A binder for this site has to satisfy several kinds of chemistry at once: a strand edge with backbone groups available for hydrogen bonding, and neighbouring helices where greasy side chains lie among charged ones. The target is a RelE/ParE family toxin from a type II toxin-antitoxin system, and the binder is a 76-residue miniprotein.

Target sequence: MTYELEFSKNALKKFDKLNPQIAEQFIRKLEAILENPKIPKNKLSGSIDLYKIKLRSAGYRLVYKVKDDVVVVLVLDVDRRDSIYKSL

Starting binder: SNHEYINMTAFIPLHLALVEVAESGKSRKEMKKELREVVLEAKKHGLVPQIERQAKKHSKGNGLAEIFKEILKEIQ

Folding the sequences together gives this model.
């Protein structure tokens, strides 16, 4: 069963600001997971229903929630994952 | 609930169709004909703002963003 895709307003704002190459990579990865979005290796530690998509070479990550009750993948955030730059 | 979240399910195929038009190398007339189909479908799904933003990002000298706006004026 294919999940519907939703974005929070915050995630959509960040997604809309991505350069085309990064946005394209996330779009293709989102398309690939919508049939079976609960990928154990991508699950966020300590969560029941939060998962990530990483673009390792670009240093970006996307966080999504799987809402099984309504068959929805909800994108909550998209950002660079470099917390070291934020602490400087 | 749904007014707090944006349904983006149709965005994926619409975005891929937009990129195909943008990269086609076709004439402006042919691009406009194909882009019109994308714009009409985006309108059905409430995704015109999202797809127009992508058209602006992919408008590297091919006039795609301008063609998009022409179509919007014509289908009003």

All structures and binding effects here are computed predictions, not experimental measurements. Each variant carries one or more swaps in the binder and is compared with the baseline, the best design so far.

## Variant 1: I6D

Problem: Binder I6, in the strand, pairs its backbone with target F7 and rests against K9 and L12. Is predicted binding worse or better with I6D?

Solution: Far worse. No reliable bound arrangement emerges, so the new contacts are unknown. Aspartate probably pays heavily for shedding water beside the target's nonpolar L12.

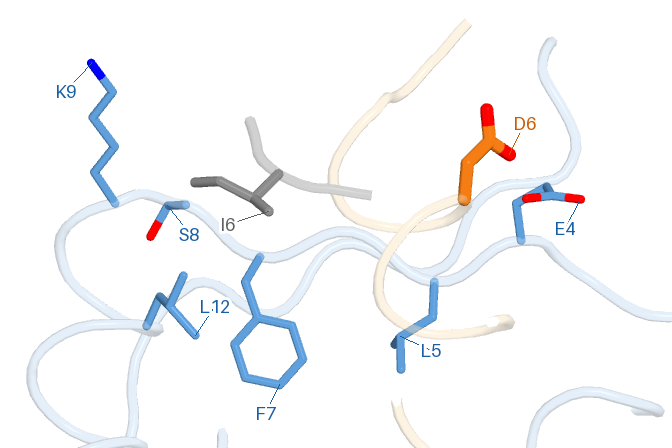
I6D overlaid on the baseline pose near target F7, K9 and L12, with the old side chain gray, the new one orange and target residues blue. Throughout, dashed lines are the polar contacts of just the one model drawn; the text follows the consensus of the predictions, so the two can differ.

## Variant 2: I6V+E20K

Problem: Binder I6 touches target F7, K9 and L12, while E20 in the binder's first helix has no steady partner. Is I6V+E20K predicted to bind better, worse or the same?

Solution: About the same. V6 keeps the backbone pairing and target L12 but loses K9, and binder K20 finds no partner. A smaller hydrophobic side chain seems sufficient at position 6.

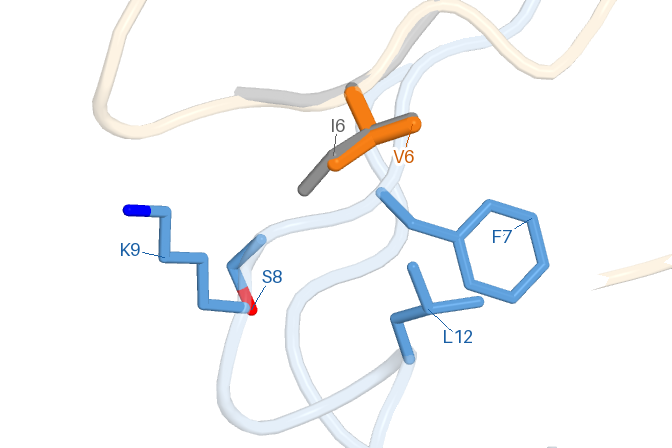
I6V beside target F7, K9 and L12.

## Variant 3: E23K

Problem: Binder E23, in the first helix, makes no lasting target contact. Is E23K predicted to be a poorer binder than the baseline?

Solution: No, a better one, and it becomes the baseline. K23 forms a salt bridge with target E24. Binder L16 settles against target I27 and R28, while binder H15 trades its hydrogen bond to E24 for packing. Removing a negative charge near the acidic E24 may matter as much as the new bridge.

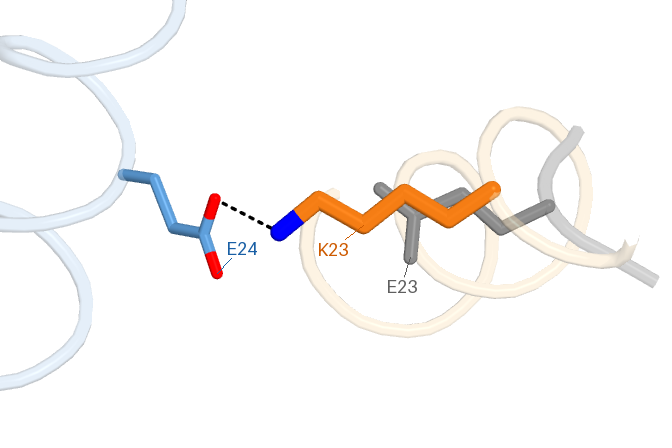
E23K with target E24.

## Variant 4: M8K+L16W

Problem: Binder loop residue M8 pairs its backbone with target L5 and nestles among L5, F7 and L12. Binder L16 lies against target I27 and R28. Does M8K+L16W leave predicted binding unchanged?

Solution: No, it falls sharply, and the binder cannot be placed with confidence. Lysine may bury a charge in a greasy patch, or tryptophan may crowd the target helix. Their effects cannot be separated.

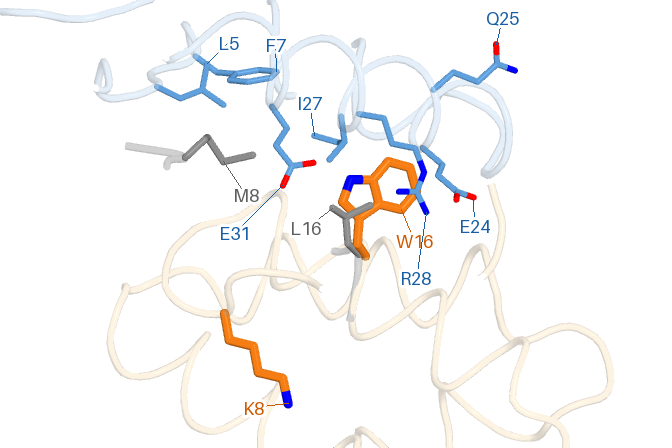
M8K+L16W overlaid on the baseline pose near target L5, F7, I27 and R28.

## Variant 5: I12V+H15F

Problem: In the first helix, binder I12 touches target L5, I27, L30 and E31, and binder H15 touches target E24 and I27. Can I order I12V+H15F without expecting to lose binding?

Solution: Yes, binding is predicted to improve, and both swaps join E23K in the baseline. V12 retains only target I27 and E31, while binder F15 covers target A23 as well as E24 and I27. The less polar ring plausibly suits this surface, though the pair shares the credit here.

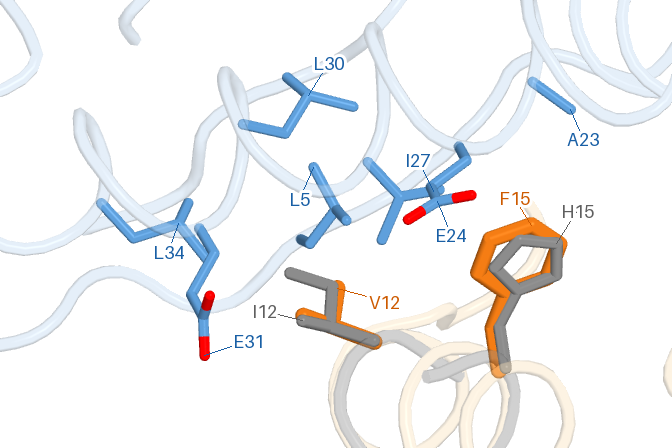
I12V+H15F facing target A23, E24, I27 and E31.

## Variant 6: H3L

Problem: Binder H3, in the opening loop, makes a backbone hydrogen bond to target K9. Is modelled binding worse or better with H3L?

Solution: Neither; it is essentially unchanged. L3 has no persistent contact, which suggests that this peripheral bond contributes little.

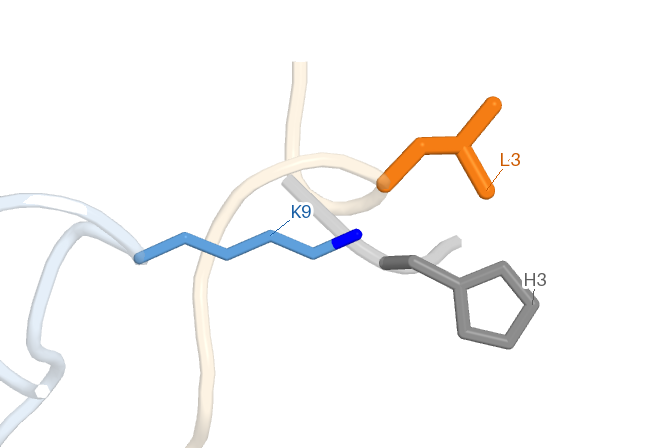
H3L near target K9.

## Variant 7: E4R

Problem: Binder E4, in the same loop, pairs backbone to backbone with target K9. Is E4R computed to bind better, worse or the same?

Solution: Much the same. R4 only grazes target F7, S8 and K9. Neither the negative charge nor the backbone bond appears essential.

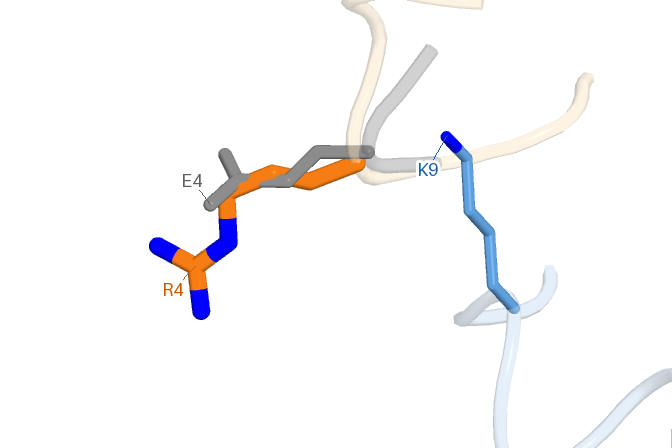
E4R near target K9.

## Variant 8: K23H

Problem: Binder K23 forms the salt bridge to target E24. Is K23H predicted to be a poorer binder?

Solution: No, a roughly equivalent one. H23 has no steady contact, so the bridge seems dispensable in this baseline. The earlier gain from E23K may therefore owe more to removing glutamate than to adding lysine.

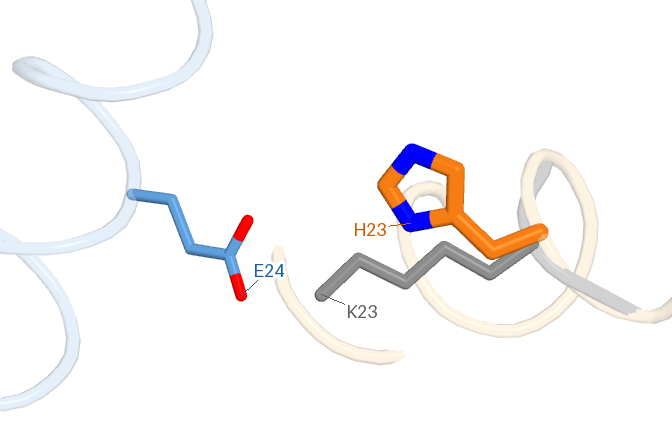
K23H with target E24.

## Variant 9: I6H+F11Y

Problem: Binder I6 pairs with target F7 and touches K9 and L12. Binder F11, in the first helix, sits against target F15 and I27. Does I6H+F11Y leave predicted binding unchanged?

Solution: No, it goes down. H6 keeps target F7 and L12 but loses K9, Y11 keeps the old partners, and binder F15 now reaches target F15. Valine also lost K9 without harm, so added polarity against nonpolar residues is a likelier cause. Either swap could be responsible.

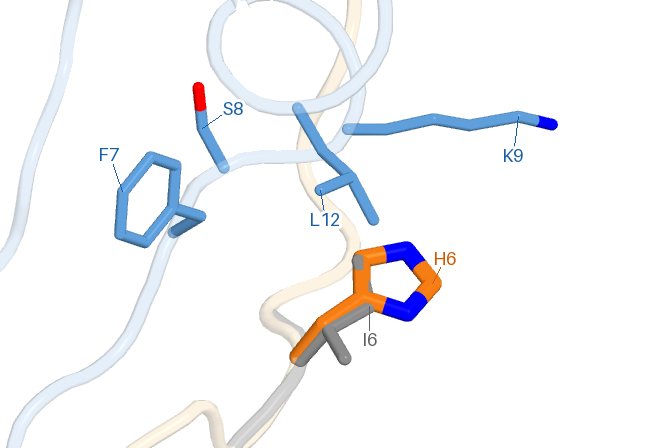
I6H beside target F7, K9 and L12.

## Variant 10: I6F

Problem: Binder I6 lies over target K9 and L12, its backbone bonded to F7. Can I order I6F without expecting weaker binding?

Solution: Yes, binding is predicted to hold steady. F6 preserves all these contacts. Position 6 seems more sensitive to polarity than to size.

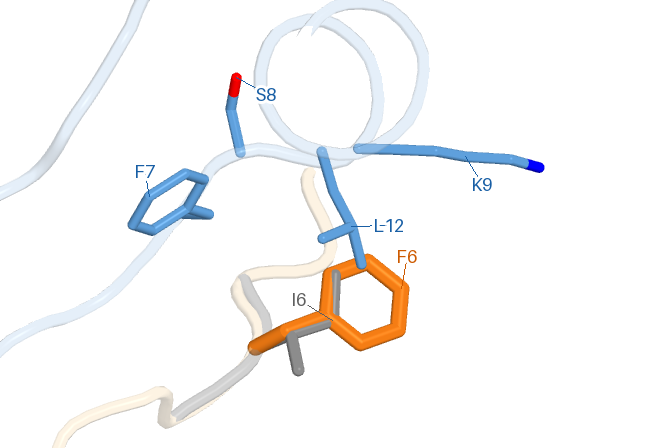
I6F beside target F7, K9 and L12.

## Variant 11: H3W

Problem: Binder H3 meets target K9 through a backbone hydrogen bond. Is predicted binding worse or better with H3W?

Solution: Neither. W3 merely brushes K9, and a large ring probably adds little without a surface to lie against.

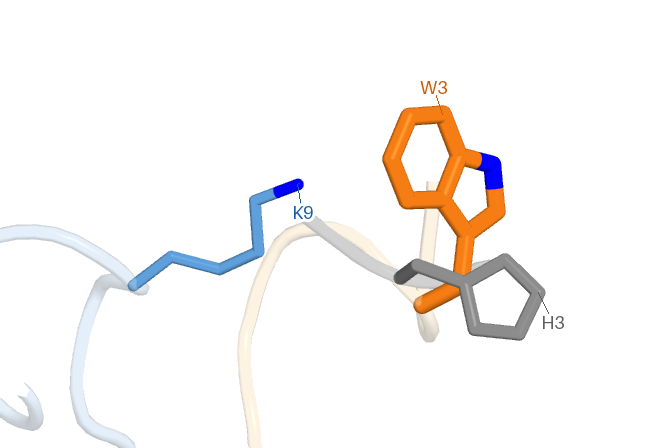
H3W near target K9.

## Variant 12: Q54L

Problem: Binder Q54, in the third helix, only skims target F15, D16 and A23. Is Q54L modelled to bind better, worse or the same?

Solution: Worse. L54 makes no steady target contact. Glutamine may suit this partly polar edge better, but such faint contacts do not explain the loss.

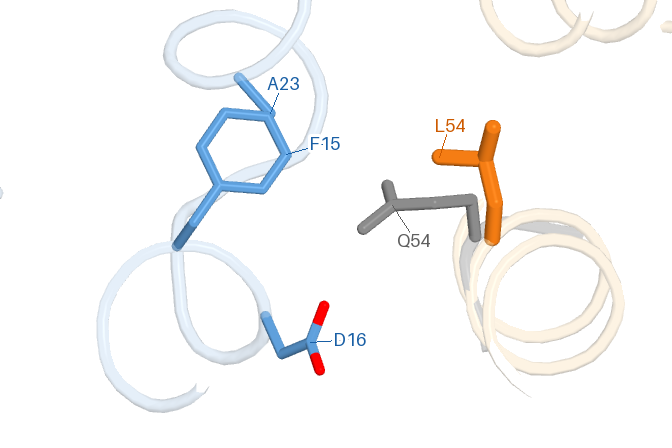
Q54L near target F15, D16 and A23.

## Variant 13: H3N+F15H

Problem: Binder H3 bonds to target K9, and binder F15 covers target A23, E24 and I27. Is H3N+F15H predicted to be a poorer binder?

Solution: Yes, a poorer one. N3 loses K9 and H15 loses A23, although binder V19 and K57 gain contact with target E24 and P20, respectively. Since position 3 tolerates other swaps, losing the phenyl ring at 15 is the likelier cause.

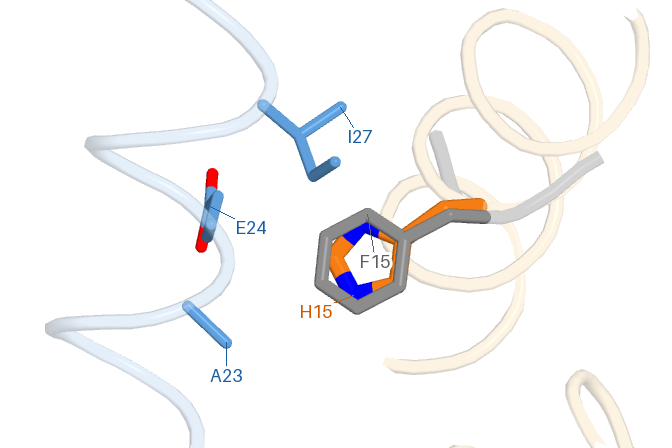
F15H facing target A23, E24 and I27.

## Variant 14: F15Q+K57Q

Problem: Binder F15 rests on target A23, E24 and I27. Binder K57, in the third helix, hydrogen-bonds to the backbone of target D16 and L18. Does F15Q+K57Q leave computed binding unchanged?

Solution: No, it drops steeply. Q15 touches only I27, while Q57 keeps the D16 bond, loses L18 and meets target P20. Reduced hydrophobic cover and the loss of a positive charge near backbone carbonyls may both contribute.

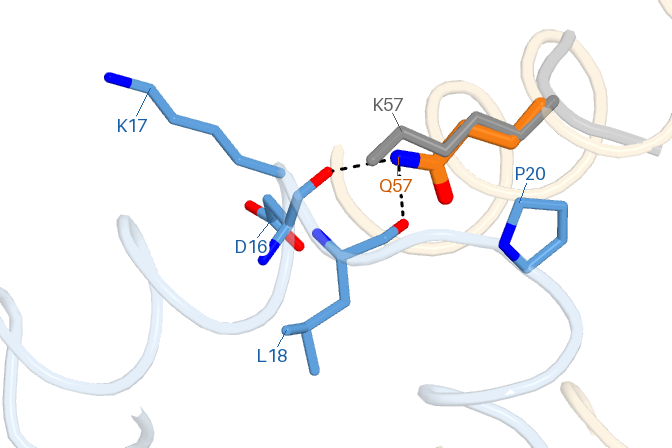
K57Q near target D16, L18 and P20.

## Variant 15: K60S

Problem: Binder K60 sits in a loop with no regular target partner. Can I order K60S without expecting to lose binding?

Solution: Yes, predicted binding holds. S60 also lacks a partner, which probably explains the tolerance. A salt bridge appears between binder E4 and target K9, with no evident benefit.

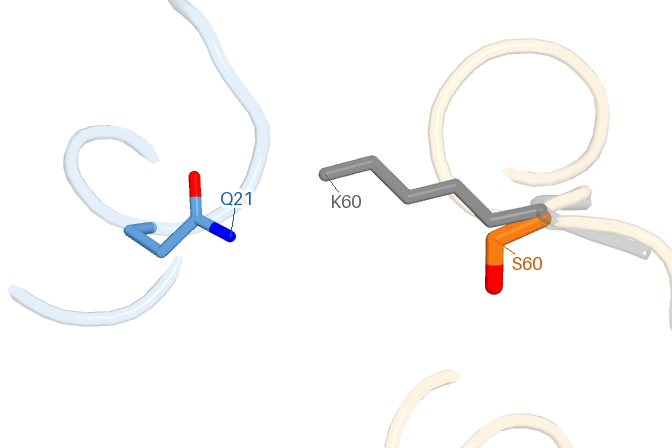
K60S near target Q21.

## Variant 16: H3N+K23R

Problem: Binder H3 bonds to target K9, and binder K23 pairs with target E24. Is predicted binding worse or better with H3N+K23R?

Solution: Neither. N3 loses its contact, while R23 keeps the salt bridge but approaches the positive target R28, so attraction and repulsion may partly cancel. Tolerance of H3N here also points toward F15H as the costly swap in variant 13.

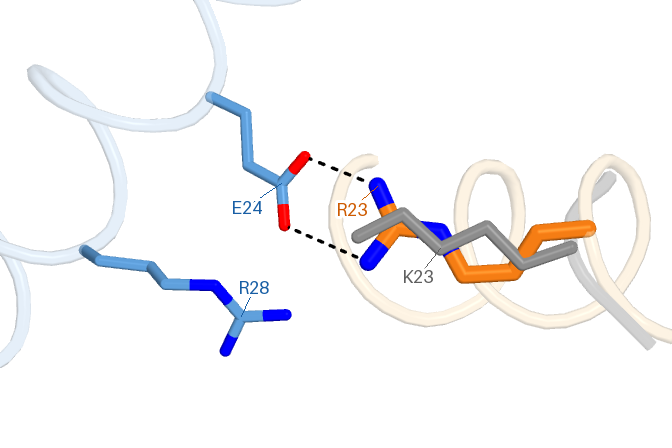
K23R with target E24 and R28.

## Variant 17: E4F

Problem: Binder E4 shares a backbone hydrogen bond with target K9. Is E4F expected to bind better, worse or the same?

Solution: About the same. F4 leans on K9 in place of that bond. This loop position is probably too peripheral for the exchange to matter.

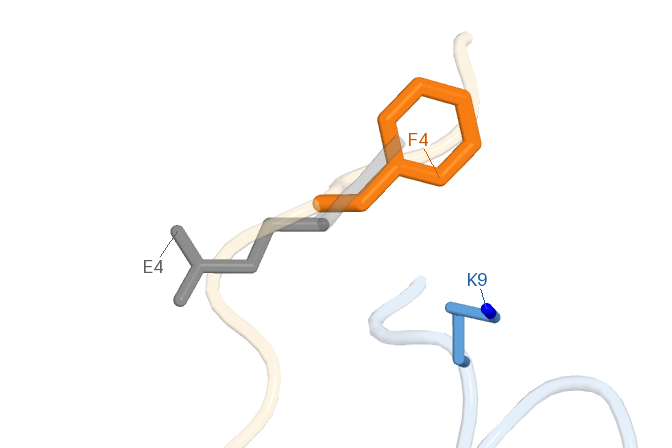
E4F beside target K9.

## Variant 18: Y5F

Problem: Binder Y5, in the strand, lies across target E6, S8 and L74. Is Y5F predicted to be a poorer binder?

Solution: No, a comparable one. F5 keeps the same partners, suggesting that the ring does the work and the hydroxyl is optional.

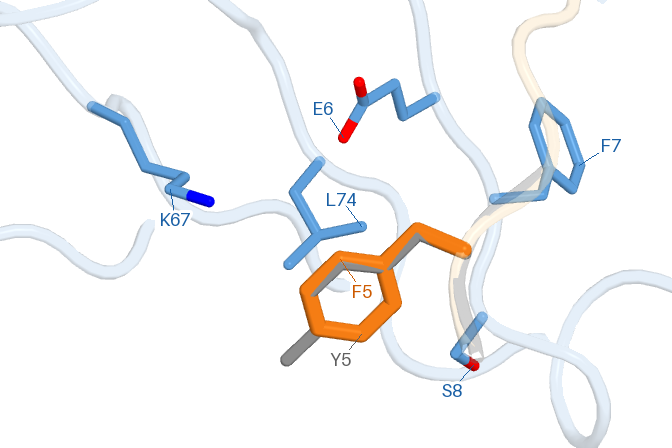
Y5F against target E6, S8 and L74.

## What the target wants

The best design carries I12V+H15F+E23K. It is predicted to bind far better than the start, with a confidently modelled interface.

Final binder: SNHEYINMTAFVPLFLALVEVAKSGKSRKEMKKELREVVLEAKKHGLVPQIERQAKKHSKGNGLAEIFKEILKEIQ

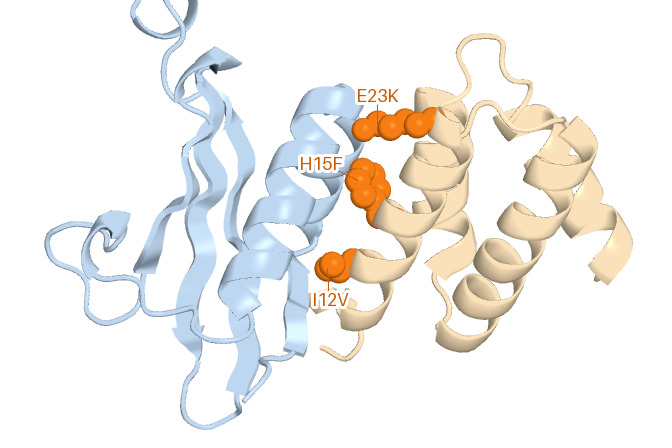
The final complex, with the target pale blue, the binder pale orange and the side chains changed by I12V+H15F+E23K as orange spheres.

The predictions favor a binder that pairs with the target's strand and covers the adjacent nonpolar surface. Binder positions 6, 8 and 9 supply backbone bonds to target F7 and L5, while binder N7 and T9 hydrogen-bond to target E4. Position 5 accepts tyrosine or phenylalanine, and position 6 favors a hydrophobic side chain. Binder M8 sits among target L5, F7 and L12, and binder F11, V12, F15 and L16 surround target I27, with phenylalanine the apparent preference at 15.

Around this core, the predictions favor a nonacidic residue at binder position 23 and glutamine at 54. The best design also retains R53, bridging to target D16, and K57, bonding to the nearby backbone. Binder loop positions 3, 4 and 60 tolerate the swaps tried but offer no predicted gain.

The models argue against aspartate at 6 and leucine at 54. They also caution against added polarity at 6, 8, 11 or 15, tryptophan at 16 and glutamine at 57, although that evidence comes from paired swaps.